Designing a minibinder for a HigA family antitoxin

The target is a HigA family addiction module antitoxin from Alphaproteobacteria, possibly a single domain of it.

Target sequence: MTKRKPALVSEILIEEFMKPMELTQAALAAAMGVQRKHVNELCNDHRNVTAATALILSRVFGTSPDFWLNVQRRSELWEAMHDPKEQAASSAQNR

Starting binder, 93 residues: MKMDSQSDLLEELERLVEEGIKISKAAGYDKNNPEAKEAGRQILRFVRDNVDLLSPAQRELTSFLLAQDDGDVIPLQAIHTARRLAKLIRAEQ

Modelled complex:
Amino acid sequence: MTKRKPALVSEILIEEFMKPMELTQAALAAAMGVQRKHVNELCNDHRNVTAATALILSRVFGTSPDFWLNVQRRSELWEAMHDPKEQAASSAQNR
Amino acid sequence: MKMDSQSDLLEELERLVEEGIKISKAAGYDKNNPEAKEAGRQILRFVRDNVDLLSPAQRELTSFLLAQDDGDVIPLQAIHTARRLAKLIRAEQ
Repeated sequence: MTKRKPALVSEILIEEFMKPMELTQAALAAAMGVQRKHVNELCNDHRNVTAATALILSRVFGTSPDFWLNVQRRSELWEAMHDPKEQAASSAQNR
Repeated sequence: MKMDSQSDLLEELERLVEEGIKISKAAGYDKNNPEAKEAGRQILRFVRDNVDLLSPAQRELTSFLLAQDDGDVIPLQAIHTARRLAKLIRAEQ
């Protein structure tokens, strides 16, 4: 069991996929067939990855279908283990 | 084209990745652009031709790429896989 915080979806998307490929948010949105705002929200942790989004990302980048959901799930589990119940509930309600 | 060693493979793979990114960027990342698709096919063929030089872990990384037909290659997928492969080869040297 590790104490390290796992990488966020945004961190993986930006550092392992977008930056190395010199992809802009606009270019990725076009490749995904979504609005640029959608990509911006993924990059800023303001949007959860749905099954539909995960499938689109896996197709664009050639990852397994559940890769993006697993990244998100690991981060969500870590936060639940280290976040007071009040703060987690408040965060969900403010969206 | 078959290489004689992982070092030669790595060098050529990195060149193909850099060139693939340039071509894709110039094409506005249009996956259907003929030059971008050809860059992706070059990567696919290069990896396929040299799969026998790859370790089992390196080979597993290429499975989605190698499952594609030459005519259906997705340029970003090929480039990303090649970049990940190069990174893994460097880490094992």

The target's site combines hydrophobic residues (Phe17, Pro20, Met21, Leu23, Val60 and Phe61) with the acidic Glu16 and Glu22 and a loop from Gly62 to Pro65. The starting binder meets it through helices 1, 3 and 4 and the loop residue Tyr29. Every structure and outcome here is computed, with nothing measured.

Each mutant is made from, and compared with, the current lead. Residues below belong to the binder unless marked as the target's.

1. Q: What does Gln77Ala do in helix 4? A: Predicted affinity is far higher, and this mutant becomes the current lead. Glutamine lies against target Phe61 and Gly62. Alanine keeps the first contact, and its backbone hydrogen-bonds to that of target Val60, although Tyr29 loses its bond to the backbone of target Glu22. A small side chain probably lets the main chains approach.

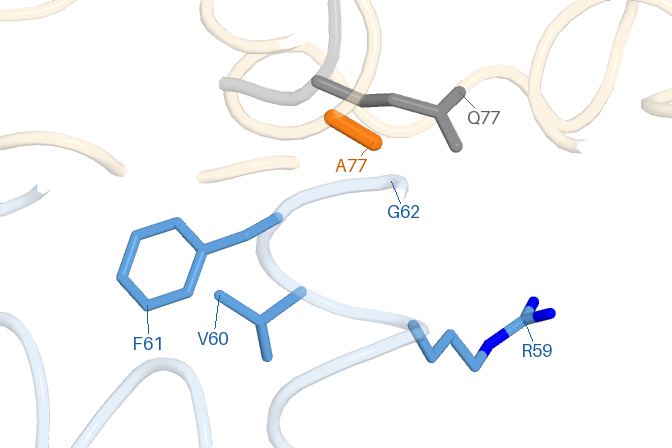
Gln77Ala beside target Val60 and Phe61, with the old side chain gray, the new one orange and target residues blue. The close-ups each come from a single predicted structure, whose polar contacts are dashed; some don't hold up in repeat predictions, and the text doesn't count them.

2. Q: How does Ile21Lys in helix 1 fare with His80Met in helix 4? A: The pair is far superior by the score, and both are kept. Lys21 retains isoleucine's contact with target Met21, adding a salt bridge to target Glu22 and a hydrogen bond to the backbone of target Pro20. Met80, like histidine, touches target Phe17, Met21 and Phe61, and may suit that nonpolar patch better. Neither change can be credited alone.

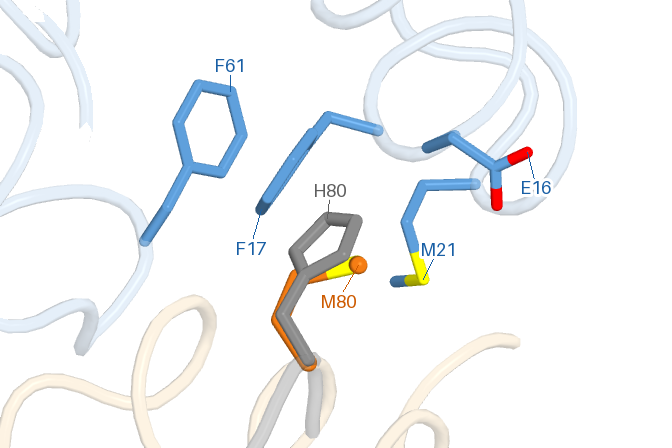
His80Met among target Phe17, Met21 and Phe61.

3. Q: What follows from Lys25Arg in helix 1 plus Ala77Trp? A: Predicted affinity is far lower. In the current lead, Lys25 pairs with target Glu22 and Ala77 bonds to target Val60, but the mutant cannot be placed reliably, so its contacts are unknown. Tryptophan may obstruct the close backbone approach, though arginine could also contribute.

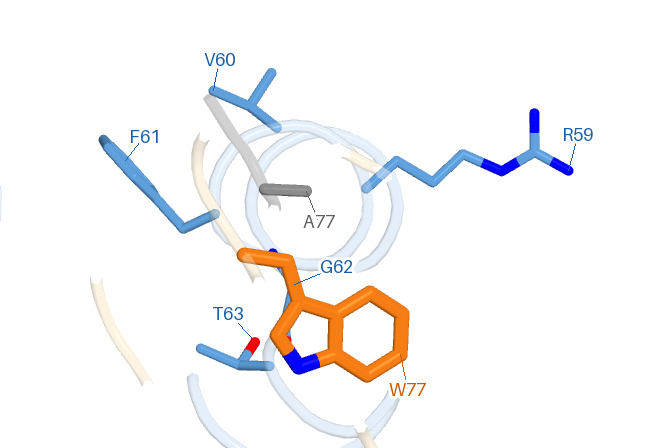
Ala77Trp near target Val60, Phe61 and Gly62.

4. Q: What about Phe64His in helix 3 with Arg84Ser in helix 4? A: This mutant is far inferior by the score. Histidine keeps contact with target Ser64 and Pro65 but loses target Thr63. Serine gives up arginine's packing against target Phe17, probably because it is too short.

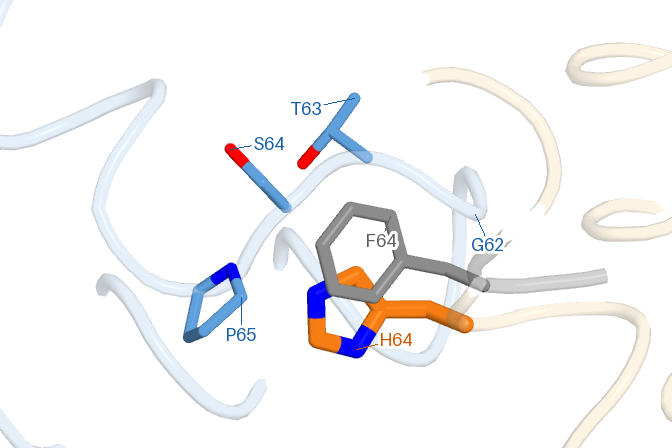
Phe64His beside target Thr63, Ser64 and Pro65.

5. Q: How do Met80Arg and Lys87Tyr, both in helix 4, compare? A: They give much lower predicted affinity. Arg80 gains a hydrogen bond to the backbone of target Glu16 but leaves target Phe61, and Tyr87 forfeits lysine's salt bridge to target Glu16. Lys25 also loses its bridge, and Lys21 its hydrogen bond. Lost ion pairs and a charge against the hydrophobic patch are both plausible costs.

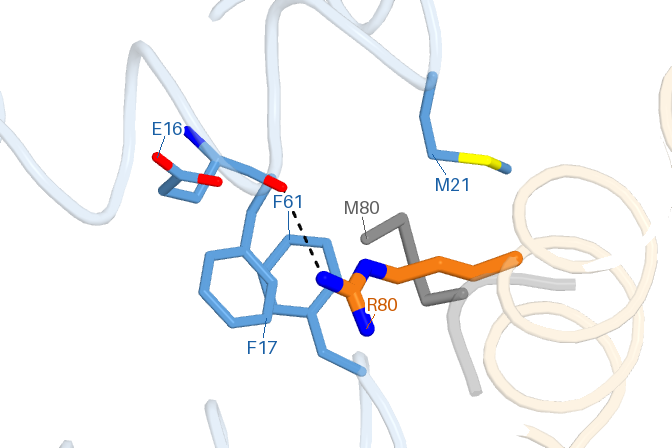
Met80Arg with target Glu16, Phe17, Met21 and Phe61.

6. Q: What happens with Met80Ile and Arg83Leu in helix 4? A: By the score, the result is far inferior. Ile80 touches the same target residues as methionine. Leu83 stays against target Pro20 but lacks arginine's hydrogen bond to the backbone of target Glu16. That loss, or a poorer fit of branched isoleucine, may be responsible.

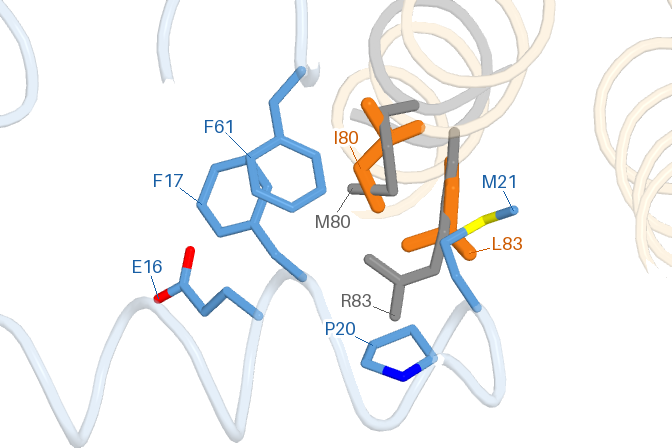
Met80Ile and Arg83Leu near target Glu16, Phe17, Pro20 and Met21.

7. Q: What is the effect of Phe64Glu with Ile79Leu in helix 4? A: Predicted affinity is higher, and both changes join the current lead. Glu64 keeps target Thr63 and Ser64 while releasing target Pro65. Leu79 rests on target Met21 as isoleucine does, and Arg83 gains a contact there as Leu76 loses one. Glutamate may suit the polar loop, or leucine may fit better; the pair does not separate them.

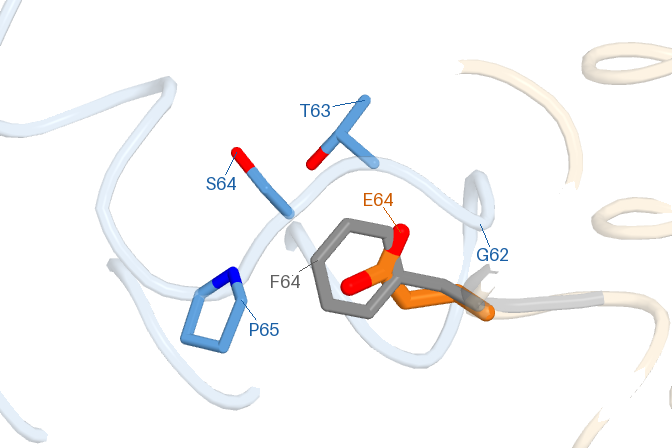
Phe64Glu beside target Thr63, Ser64 and Pro65.

8. Q: How does Val17Leu in helix 1 fare with Arg84Lys? A: The mutant is inferior by the score. Position 17 only grazes target Met21 either way, and Lys84 still meets target Phe17, so the local contacts explain little. Elsewhere, Lys21 loses its salt bridge to target Glu22, which may matter.

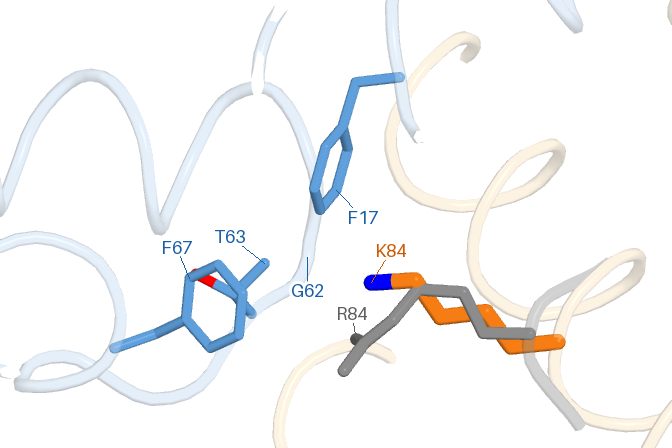
Arg84Lys near target Phe17 and Phe67.

9. Q: What does Met80Phe do alone? A: Predicted affinity is far lower. The ring still touches target Phe17, Met21 and Phe61, but Tyr29, Glu64 and Leu76 lose contact with target Met21, Thr63 and Phe61, respectively. Flexible methionine probably adapts to this patch, whereas a rigid ring disturbs the surrounding fit.

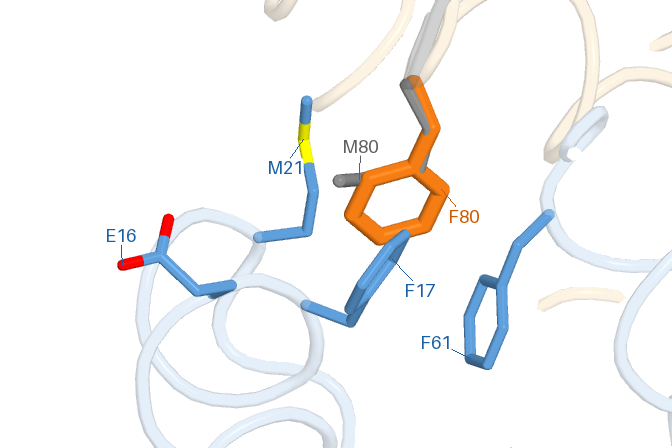
Met80Phe among target Phe17, Met21 and Phe61.

10. Q: What comes of Arg84Val with Lys87Glu? A: The pair is far inferior by the score. Neither new residue holds a lasting contact, so the packing on target Phe17 and the salt bridge to target Glu16 both disappear. Valine probably lacks the reach, and glutamate may repel its acidic neighbor on the target.

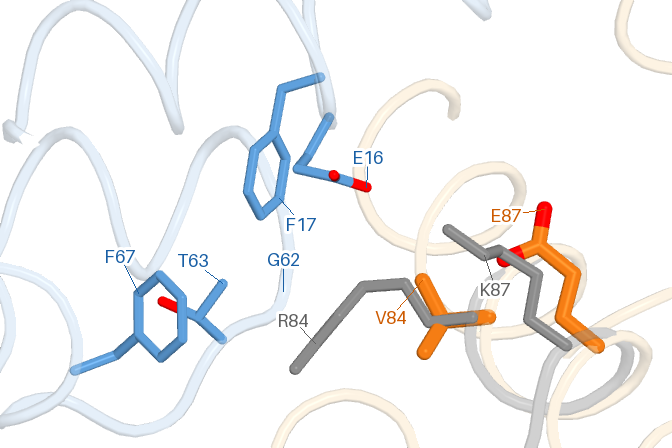
Arg84Val and Lys87Glu with target Glu16 and Phe17.

11. Q: And Leu79Phe by itself? A: It lowers predicted affinity. Phenylalanine still meets target Met21, and Leu76 regains contact there, but Arg83 leaves that residue and Glu64 leaves target Thr63. The larger ring seems to shift the packing around it.

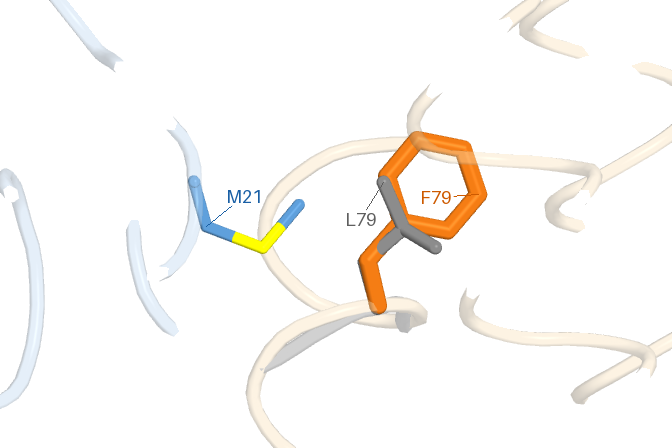
Leu79Phe beside target Met21.

12. Q: How do Glu64Leu and Leu79Glu perform together? A: The score marks them as far inferior. Leu64 merely brushes the target loop that glutamate rests on. Glu79 remains against target Met21, while Tyr29 and Arg83 lose their packing there. A carboxylate against methionine is probably costly, though the looser loop contact may share the blame.

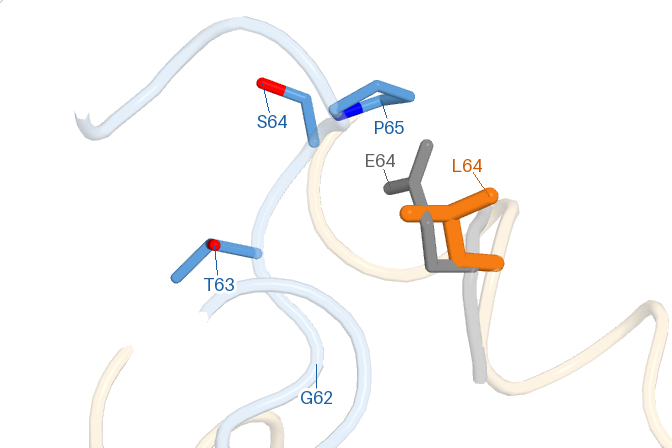
Glu64Leu along the target loop from Gly62 to Pro65.

13. Q: What does Lys21Leu do with the loop change Gly28Trp? A: Predicted affinity ends up much lower. Leu21 loses the salt bridge to target Glu22 and the hydrogen bond to target Pro20. Whereas glycine skims target Ala27, Trp28 lies against target Met21. This and new contacts from Lys25 and Tyr29 apparently cannot offset the losses, which extend to Glu64, Leu76 and Arg83.

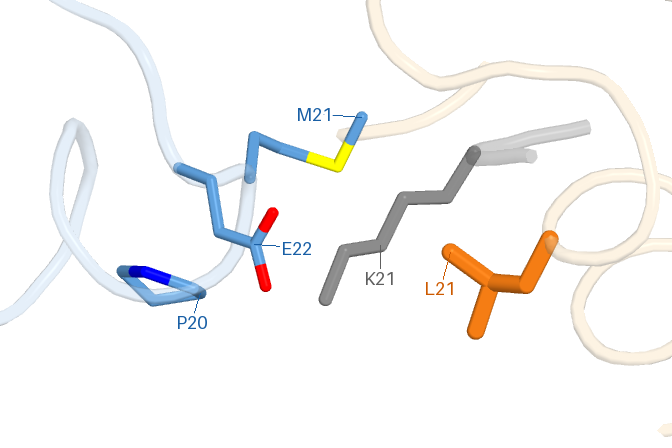
Lys21Leu near target Pro20, Met21 and Glu22.

14. Q: What is the result of Glu64Gln? A: Predicted affinity is essentially unchanged, and the current lead keeps glutamate. Glutamine holds target Ser64 and trades target Thr63 for target Gly62, suggesting that a negative charge is unnecessary here.

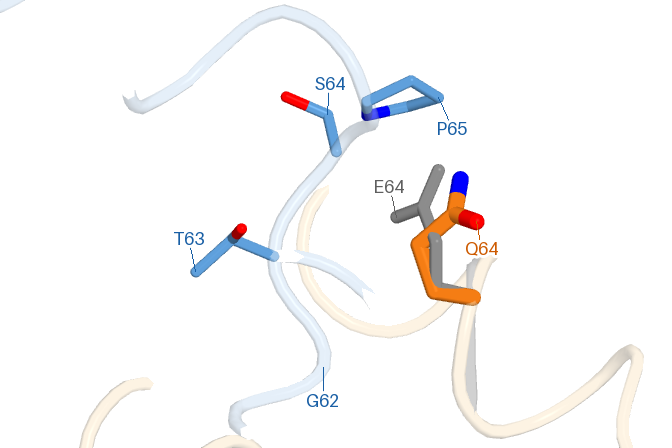
Glu64Gln beside target Gly62, Thr63 and Ser64.

15. Q: How does Lys21Gln combine with Met80Phe? A: The combination is far inferior by the score. Gln21 preserves the hydrogen bond to target Pro20 but not the salt bridge to target Glu22. Phe80 keeps methionine's partners, while Glu64 and Leu76 again lose contacts. Since Met80Phe is very costly alone, glutamine's share is unclear.

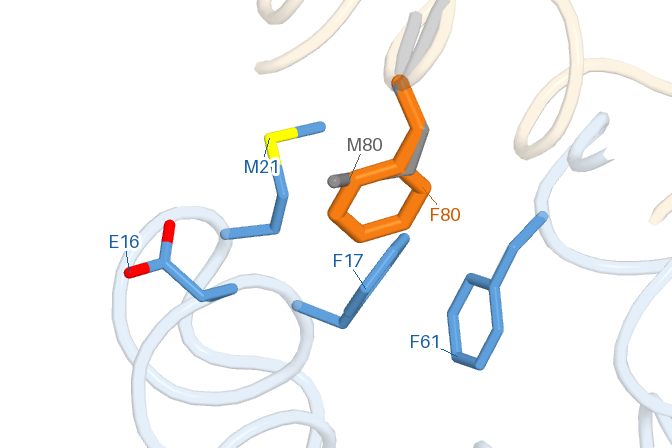
Met80Phe with target Glu16, Phe17, Met21 and Phe61.

16. Q: What about Lys21Glu with Thr81Ser in helix 4? A: Predicted affinity is far lower. Glu21 still touches target Met21 but loses lysine's hydrogen bond and salt bridge. Position 81 hardly reaches target Phe61 and Gly62 in either form, so the charge reversal near target Glu22 is the likelier cause.

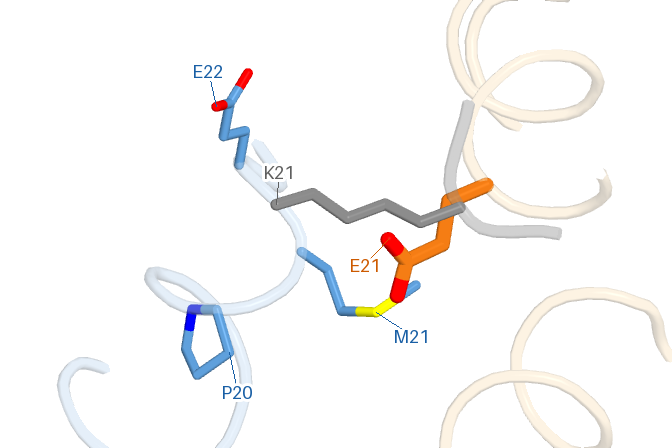
Lys21Glu near target Pro20, Met21 and Glu22.

17. Q: What does the loop change Ile74Leu do? A: It is about level by the score and is not kept. Isoleucine grazes target Arg59 and Val60, and leucine settles against the former with no evident benefit.

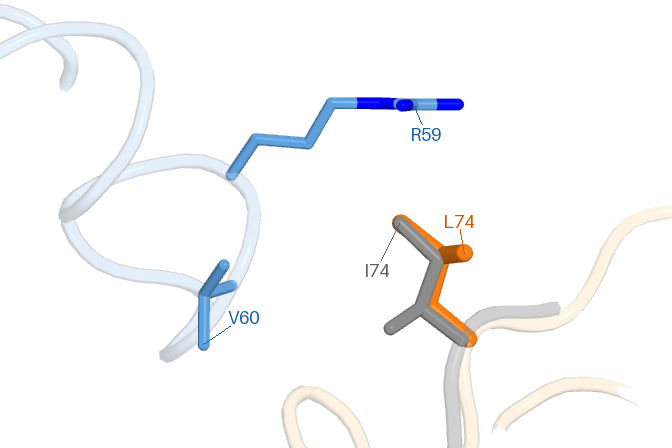
Ile74Leu beside target Arg59 and Val60.

The best design overall is mutant 7, which carries Ile21Lys, Phe64Glu, Gln77Ala, Ile79Leu and His80Met. Its predicted affinity is far higher than the starting binder's, and its interface is modelled with confidence.

Final sequence: MKMDSQSDLLEELERLVEEGKKISKAAGYDKNNPEAKEAGRQILRFVRDNVDLLSPAQRELTSELLAQDDGDVIPLAALMTARRLAKLIRAEQ

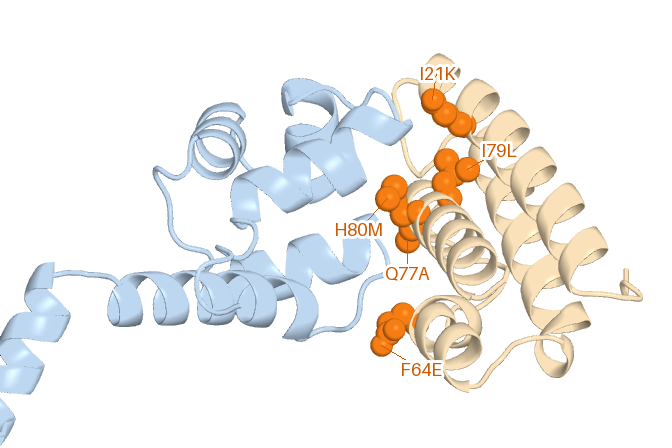
The final complex, with the target pale blue, the binder pale orange and side chains that differ from the start as orange spheres.

The predictions favor a binder that covers the target's hydrophobic patch with nonpolar side chains of modest bulk. They favor flexible methionine at 80 against target Phe17, Met21 and Phe61, leucine at 79 on target Met21, and small alanine at 77, where the backbone bonds to target Val60. Tyr29 and Leu76, never varied, extend this cover to target Leu23.

Around the patch, the predictions favor long, positive side chains: Lys21 and Lys25 for target Glu22, Lys87 for target Glu16, Arg83 across target Pro20 and Met21, and Arg84 on target Phe17. This evidence comes from paired changes, so their individual weights are uncertain. At 64, glutamate and glutamine serve about equally. The clearest things to avoid are phenylalanine at 79 or 80 and glutamine at 77. The paired changes also argue against bulk at 77, charge at 79 or 80, short side chains at 84, and removing the positive charge at 21 or 87.